A phenylalanine, set just after a proline in a surface loop, was the landmark of this site on stringent starvation protein A from a Xanthomonadales bacterium. Beside it ran a short helical stretch mixing acidic and hydrophobic side chains.

Target sequence: MTLYTGLDDAPSHRARIVLAAKSLEIRIVRCDPSRPPEDLIDLNPFQSLPTLVDRDVVVYGPTVICEYLDERYPAPALLPGDPGGRAQARMTMGRMEQDWYGPAAELDGGERRDQSRARRELLEAMLAAEPLFRVKPWFLSDHFSLLDAAAAPILWRLRRWQVELPAAGAQAIERYAQRAFAHPAFRSSLSPAEQGMRE

Starting minibinder, 78 residues: MRITVSRRRGDYSFTIEHRGRVIEIELRRGSPRFPFELIRIRPGRPPETFPLTRREFRRYVRRYLRLARRHGARFRRR

All structures and binding effects described here were computed, not measured.

At the start, the binder's Leu38, Phe50 and Tyr60 gathered around that phenylalanine, target Phe46. Binder Arg19 and Arg21 formed salt bridges with target Asp39 and Asp42, respectively. Each variant was compared with the parent, meaning the best design up to that point.

## Variant 1: L52F

L52F lowered predicted affinity. Leu52, in a binder loop, had only grazed target Phe46. A second aromatic ring might seem a natural partner, but the variant could not be placed reliably on the target, so no contacts were available to explain the loss.

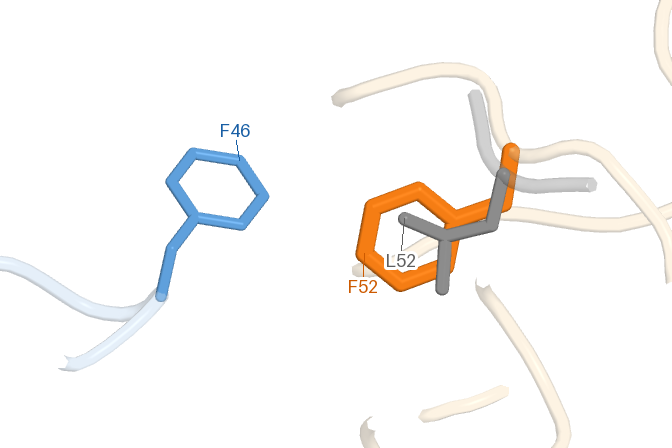
L52F beside target Phe46, with the old side chain in gray, the new one in orange and target residues in blue. Each close-up shows one of several predicted models, with close polar atoms joined by dashes; the description keeps to bonds found in a majority of the models.

## Variant 2: R19N and I25L

With R19N and I25L, the modelled interaction got weaker. Binder Arg19 had reached from a loop to pair with target Asp39, while Ile25, on the third strand, had skimmed target Pro45. Asparagine is short and neutral and cannot keep that salt bridge. This was a plausible cause, but the pose was uncertain and the edits were not separated.

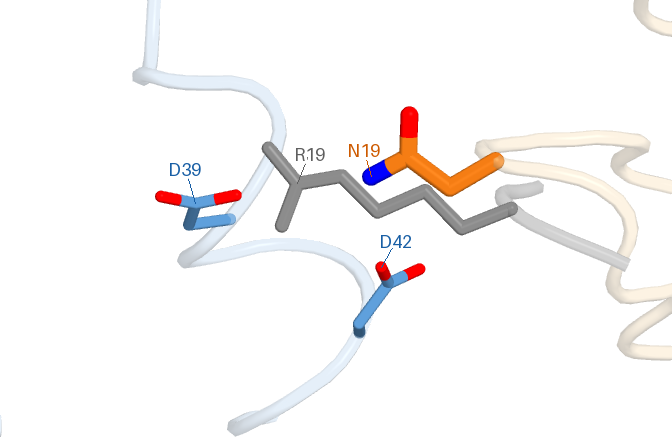
R19N near target Asp39 and Asp42.

## Variant 3: L38Y, Y60Q and L67F

Together, L38Y, Y60Q and L67F were predicted to impair binding severely. The binder's Leu38, on the fourth strand, and Tyr60, on the helix, had both rested against target Phe46, and helical Leu67 against target Ile41. No dependable pose emerged. Changing two partners of Phe46 at once, one to a polar amide, may have undone its hydrophobic surroundings.

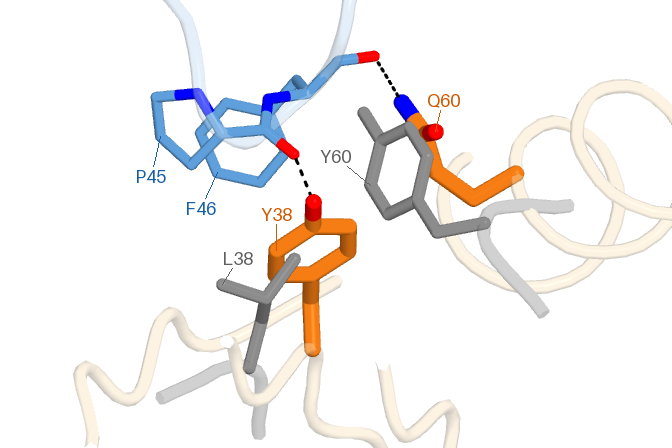
L38Y and Y60Q with target Pro45 and Phe46.

## Variant 4: R63H

The modelled interface deteriorated with R63H. From the binder helix, Arg63 had hydrogen-bonded to the backbone of target Phe46 and lain against Gln47. Histidine probably lacked the reach to do both, though the variant's placement was too uncertain to confirm this.

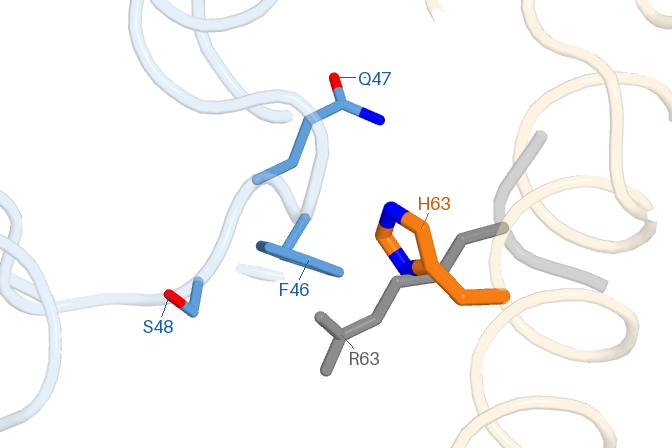
R63H near target Phe46, Gln47 and Ser48.

## Variant 5: Y60W and H71N

Predicted affinity was much lower with Y60W and H71N. Binder Tyr60 had packed on target Phe46, and His71, further along the helix, had brushed target Glu38. Again there was no trustworthy pose. Both replacements of Tyr60, one smaller and one larger, belonged to heavily penalized variants, suggesting a particular fit, but neither was tested alone.

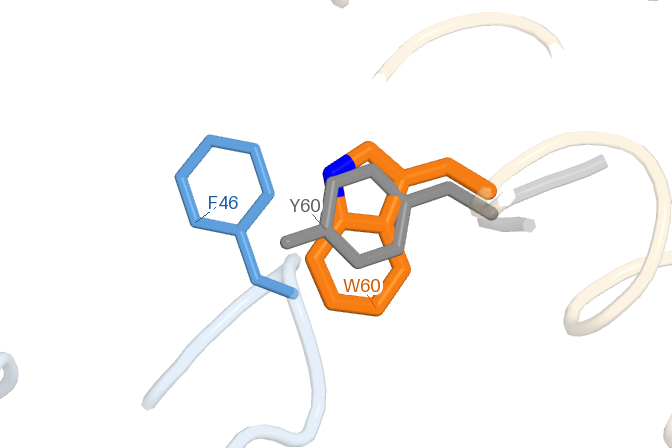
Y60W next to target Phe46.

## Variant 6: R40W

R40W made the modelled interaction stronger. On the binder's fourth strand, Arg40 had hydrogen-bonded to the backbone of target Asp42 and Leu43 and packed on Pro45. Trp40 gave up those bonds and lay against all three residues.

The surroundings adjusted too. Binder Ile16 and Ile23 gained contact with target Ile41 as Leu67 lost its packing there, and binder Arg42 picked up a hydrogen bond to the backbone of target Asp42. A broad, rigid ring apparently suited this patch better than a flexible charged chain. This variant became the parent.

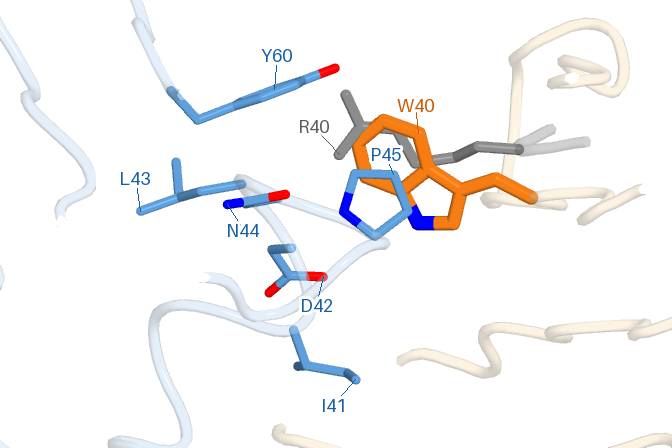
R40W among target Ile41, Asp42, Leu43, Asn44, Pro45 and Tyr60.

## Variant 7: R62H

R62H left predicted affinity essentially unchanged. Neither side chain at this position on the binder helix made a lasting contact with the target. Elsewhere, binder His71 gained packing and a hydrogen bond with target Glu38, while binder Arg42 lost its backbone bond. The edit was not kept.

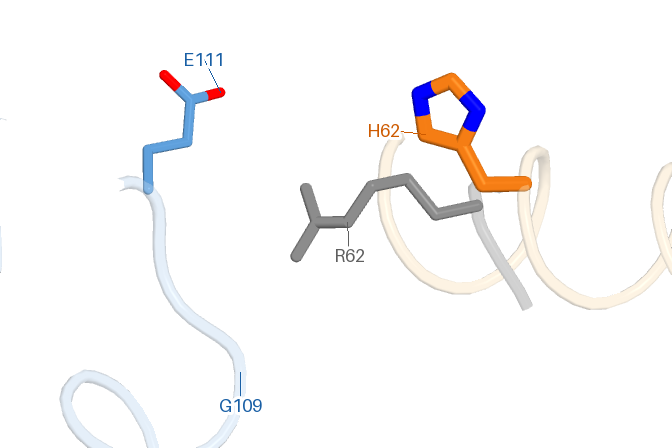
R62H with target Gly109 and Glu111.

## Variant 8: H18R and W40R

Combining H18R with the reversion W40R was predicted to impair binding. His18, on the binder's second strand, had packed on target Glu38, and Arg18 formed salt bridges with Glu38, Asp39 and Asp42. Meanwhile, Arg40 kept the Pro45 contact and bonded to the Asp42 backbone, but lost tryptophan's packing on target Asp42 and Leu43.

Binder Ile16 and Ile23 let go of target Ile41, Leu67 returned to it, and binder Arg42 lost its hydrogen bond. Given variant 6, removing tryptophan likely contributed, and the new salt bridges did not compensate.

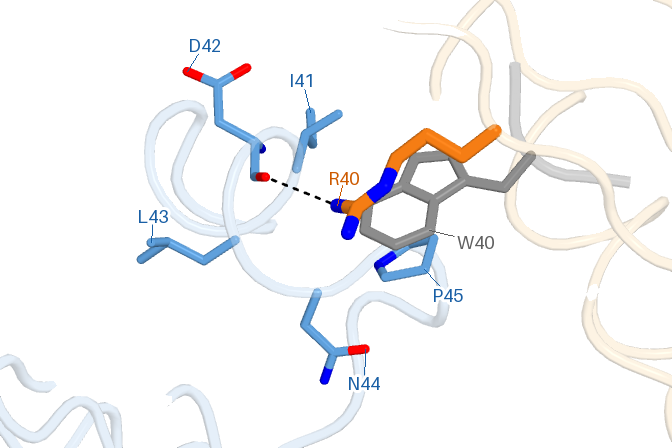
W40R against target Ile41, Asp42, Leu43, Asn44 and Pro45.

## Variant 9: H18R and Y64F

Pairing H18R with Y64F also weakened the modelled interaction. Binder Arg18 again bridged to the three acidic target residues. On the binder helix, Tyr64 had hydrogen-bonded to the backbone of target Pro45 and packed on Pro45 and Gln47. Phe64, lacking the hydroxyl, lost that bond and lay against Ile41 and Gln47.

The missing bond may have mattered, or arginine may have been a poor fit. Salt bridges on an exposed surface often yield little, because both charges must shed water to form them.

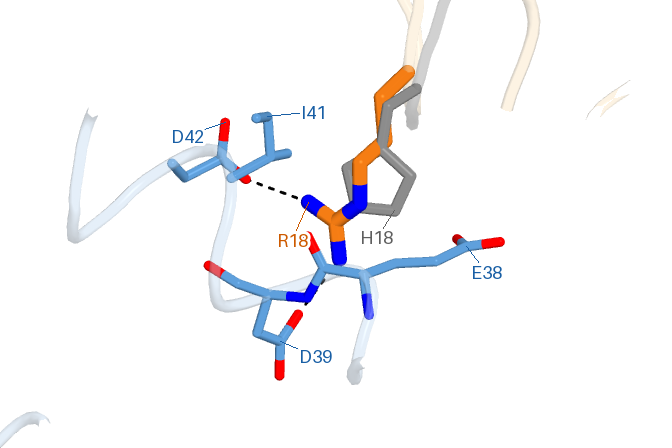
H18R facing target Glu38, Asp39, Ile41 and Asp42.

## Variant 10: R55Y and L67N

R55Y with L67N gave lower predicted affinity. Both sat on the binder helix. Arg55 had no persistent contact in this parent, and Tyr55 only grazed target Glu106. Leu67 had lightly touched target Pro36, Ile41 and Gln47, whereas Asn67 reached only Gln47.

New hydrogen bonds, from binder Trp40 to the target Ile41 backbone and from binder Tyr64 to target Gln47, did not rescue the variant. A small polar residue may have been ill suited to the hydrophobic surface of Pro36 and Ile41.

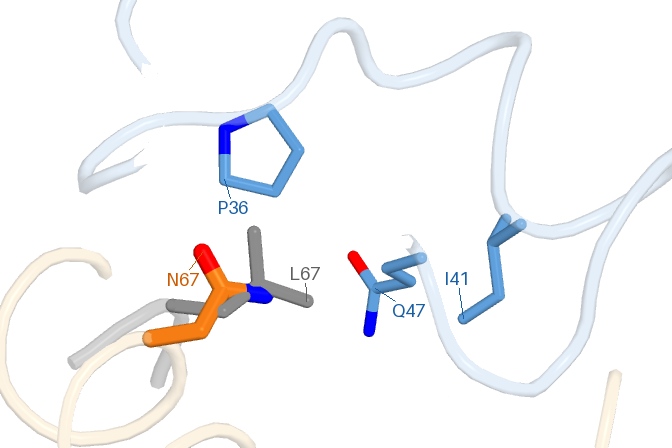
L67N near target Pro36, Ile41 and Gln47.

## Variant 11: R19K, V22L and R70Y

The modelled interface improved with R19K, V22L and R70Y. Binder Lys19 preserved the salt bridge to target Asp39, and position 22, on the third strand, made no steady contact before or after. On the helix, Arg70 had only skimmed target Ser34, Arg35 and Pro36, while Tyr70 settled against Arg35.

Binder Trp40 also gained a hydrogen bond to the target Ile41 backbone, and binder His71 packed on target Glu38. A neutral ring can lie along an arginine without charge repulsion, which offered a possible explanation, though no edit was isolated. All three passed into the new parent.

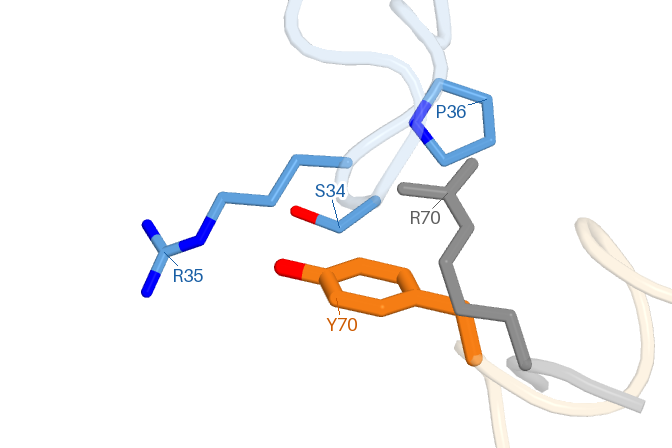
R70Y alongside target Ser34, Arg35 and Pro36.

## Variant 12: L38F

L38F was predicted to impair binding. Like the leucine, binder Phe38 packed on target Pro45 and Phe46. However, binder Phe50 lost Pro45 and binder Arg55 lost its packing on target Glu106, while binder Met1 and Arg66 gained contacts with target Ile41 and Ser34, respectively. The larger ring perhaps crowded an already filled space, an idea also consistent with the variant containing L38Y.

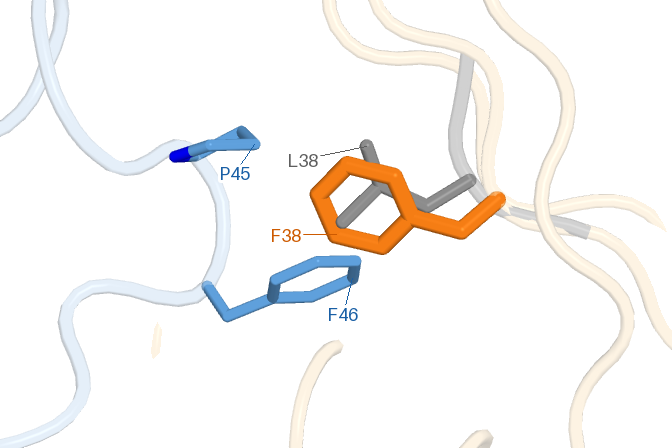
L38F against target Pro45 and Phe46.

## Variant 13: M1R, H18K and Y70Q

With M1R, H18K and Y70Q, the modelled interaction became far weaker. At the binder's N-terminus, Arg1 added a salt bridge to methionine's packing on target Glu38. Lys18 traded histidine's packing on target Glu38 and Ile41 for a bond to the Glu38 backbone and salt bridges to Asp39 and Asp42. Gln70 bonded to the target Ser34 backbone in place of tyrosine's packing on Arg35.

Binder Lys19 lost its bridge to Asp39, and binder Ile23 and Trp40 lost their links to Ile41, although Leu67 regained packing there. The added charges seemed to compete with an existing pair while useful packing disappeared.

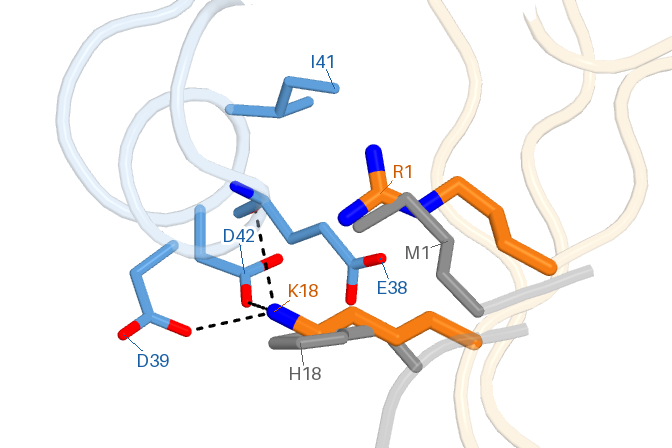
H18K and M1R with target Glu38, Asp39, Ile41 and Asp42.

## Variant 14: L52I

L52I made no appreciable difference to predicted affinity. Isoleucine in this binder loop touched target Phe46 as lightly as leucine had. The position seemed to tolerate a similarly sized side chain, unlike the earlier phenylalanine. The parent stayed as it was.

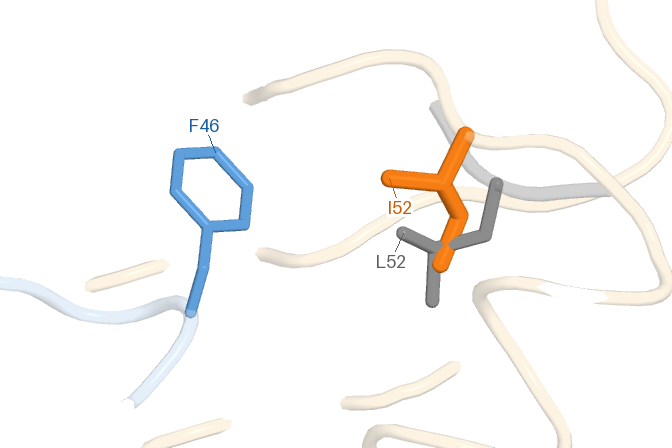
L52I beside target Phe46.

## Variant 15: E17L and L67F

Predicted affinity was higher with E17L and L67F. Position 17, on the binder's second strand, had no stable target contact as either residue. Binder Leu67 had packed on target Pro36, and Phe67 extended across Pro36, Ile41 and Gln47. Binder His71 also gained a hydrogen bond to the Pro36 backbone.

Fuller coverage by the ring was the visible explanation, though E17L could have helped indirectly, for example by removing a negative charge from a binder facing an acidic site. L67F had also appeared in variant 3, where its companions or the different parent may have masked any benefit. Both edits were kept.

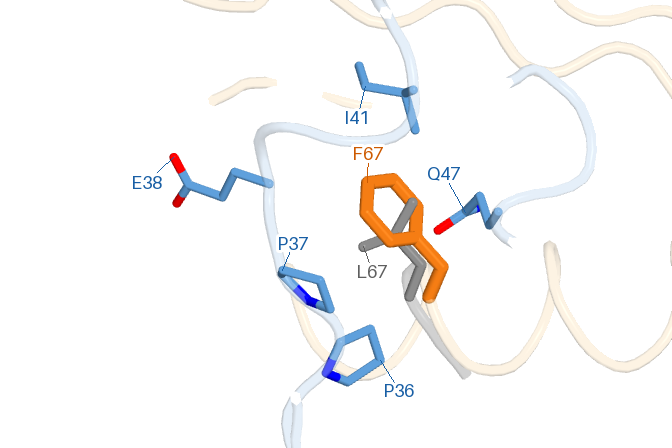
L67F among target Pro36, Pro37, Glu38, Ile41 and Gln47.

## The resulting design

Variant 15 was the best overall, carrying E17L, R19K, V22L, R40W, L67F and R70Y. Its modelled interaction was far stronger than the starting design's, and its interface was predicted with confidence.

Final sequence: MRITVSRRRGDYSFTILHKGRLIEIELRRGSPRFPFELIWIRPGRPPETFPLTRREFRRYVRRYLRFARYHGARFRRR

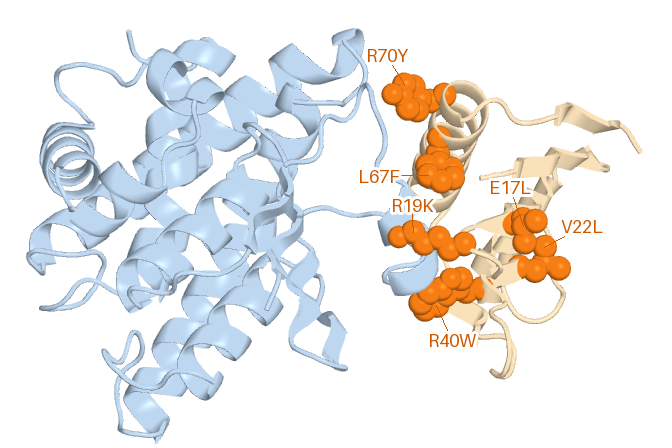
The final complex, with the target in pale blue, the binder in pale orange and side chains that differ from the start as orange spheres.

## What the predictions favored

The predictions favored close hydrophobic coverage of the target from Arg35 to Gln47. The clearest evidence was for tryptophan at binder position 40, lying over target Asp42, Leu43 and Pro45. Phenylalanine at 67 and tyrosine at 70 extended the coverage, though both arrived with other edits. Binder Ile16 and Ile23 helped enclose target Ile41.

Around target Pro45 and Phe46, the preferred arrangement remained binder Leu38, Phe50 and Tyr60, with Arg63 and Tyr64 supplying hydrogen bonds to the target backbone. Positive side chains at binder positions 19 and 21 matched target Asp39 and Asp42.

The predictions argued against phenylalanine at binder positions 38 and 52, and against histidine at 63. More tentatively, since these came in combinations, they discouraged replacing Tyr60 or Tyr64, putting polar amides at 19, 67 or 70, and substituting arginine or lysine for His18, even when that added salt bridges.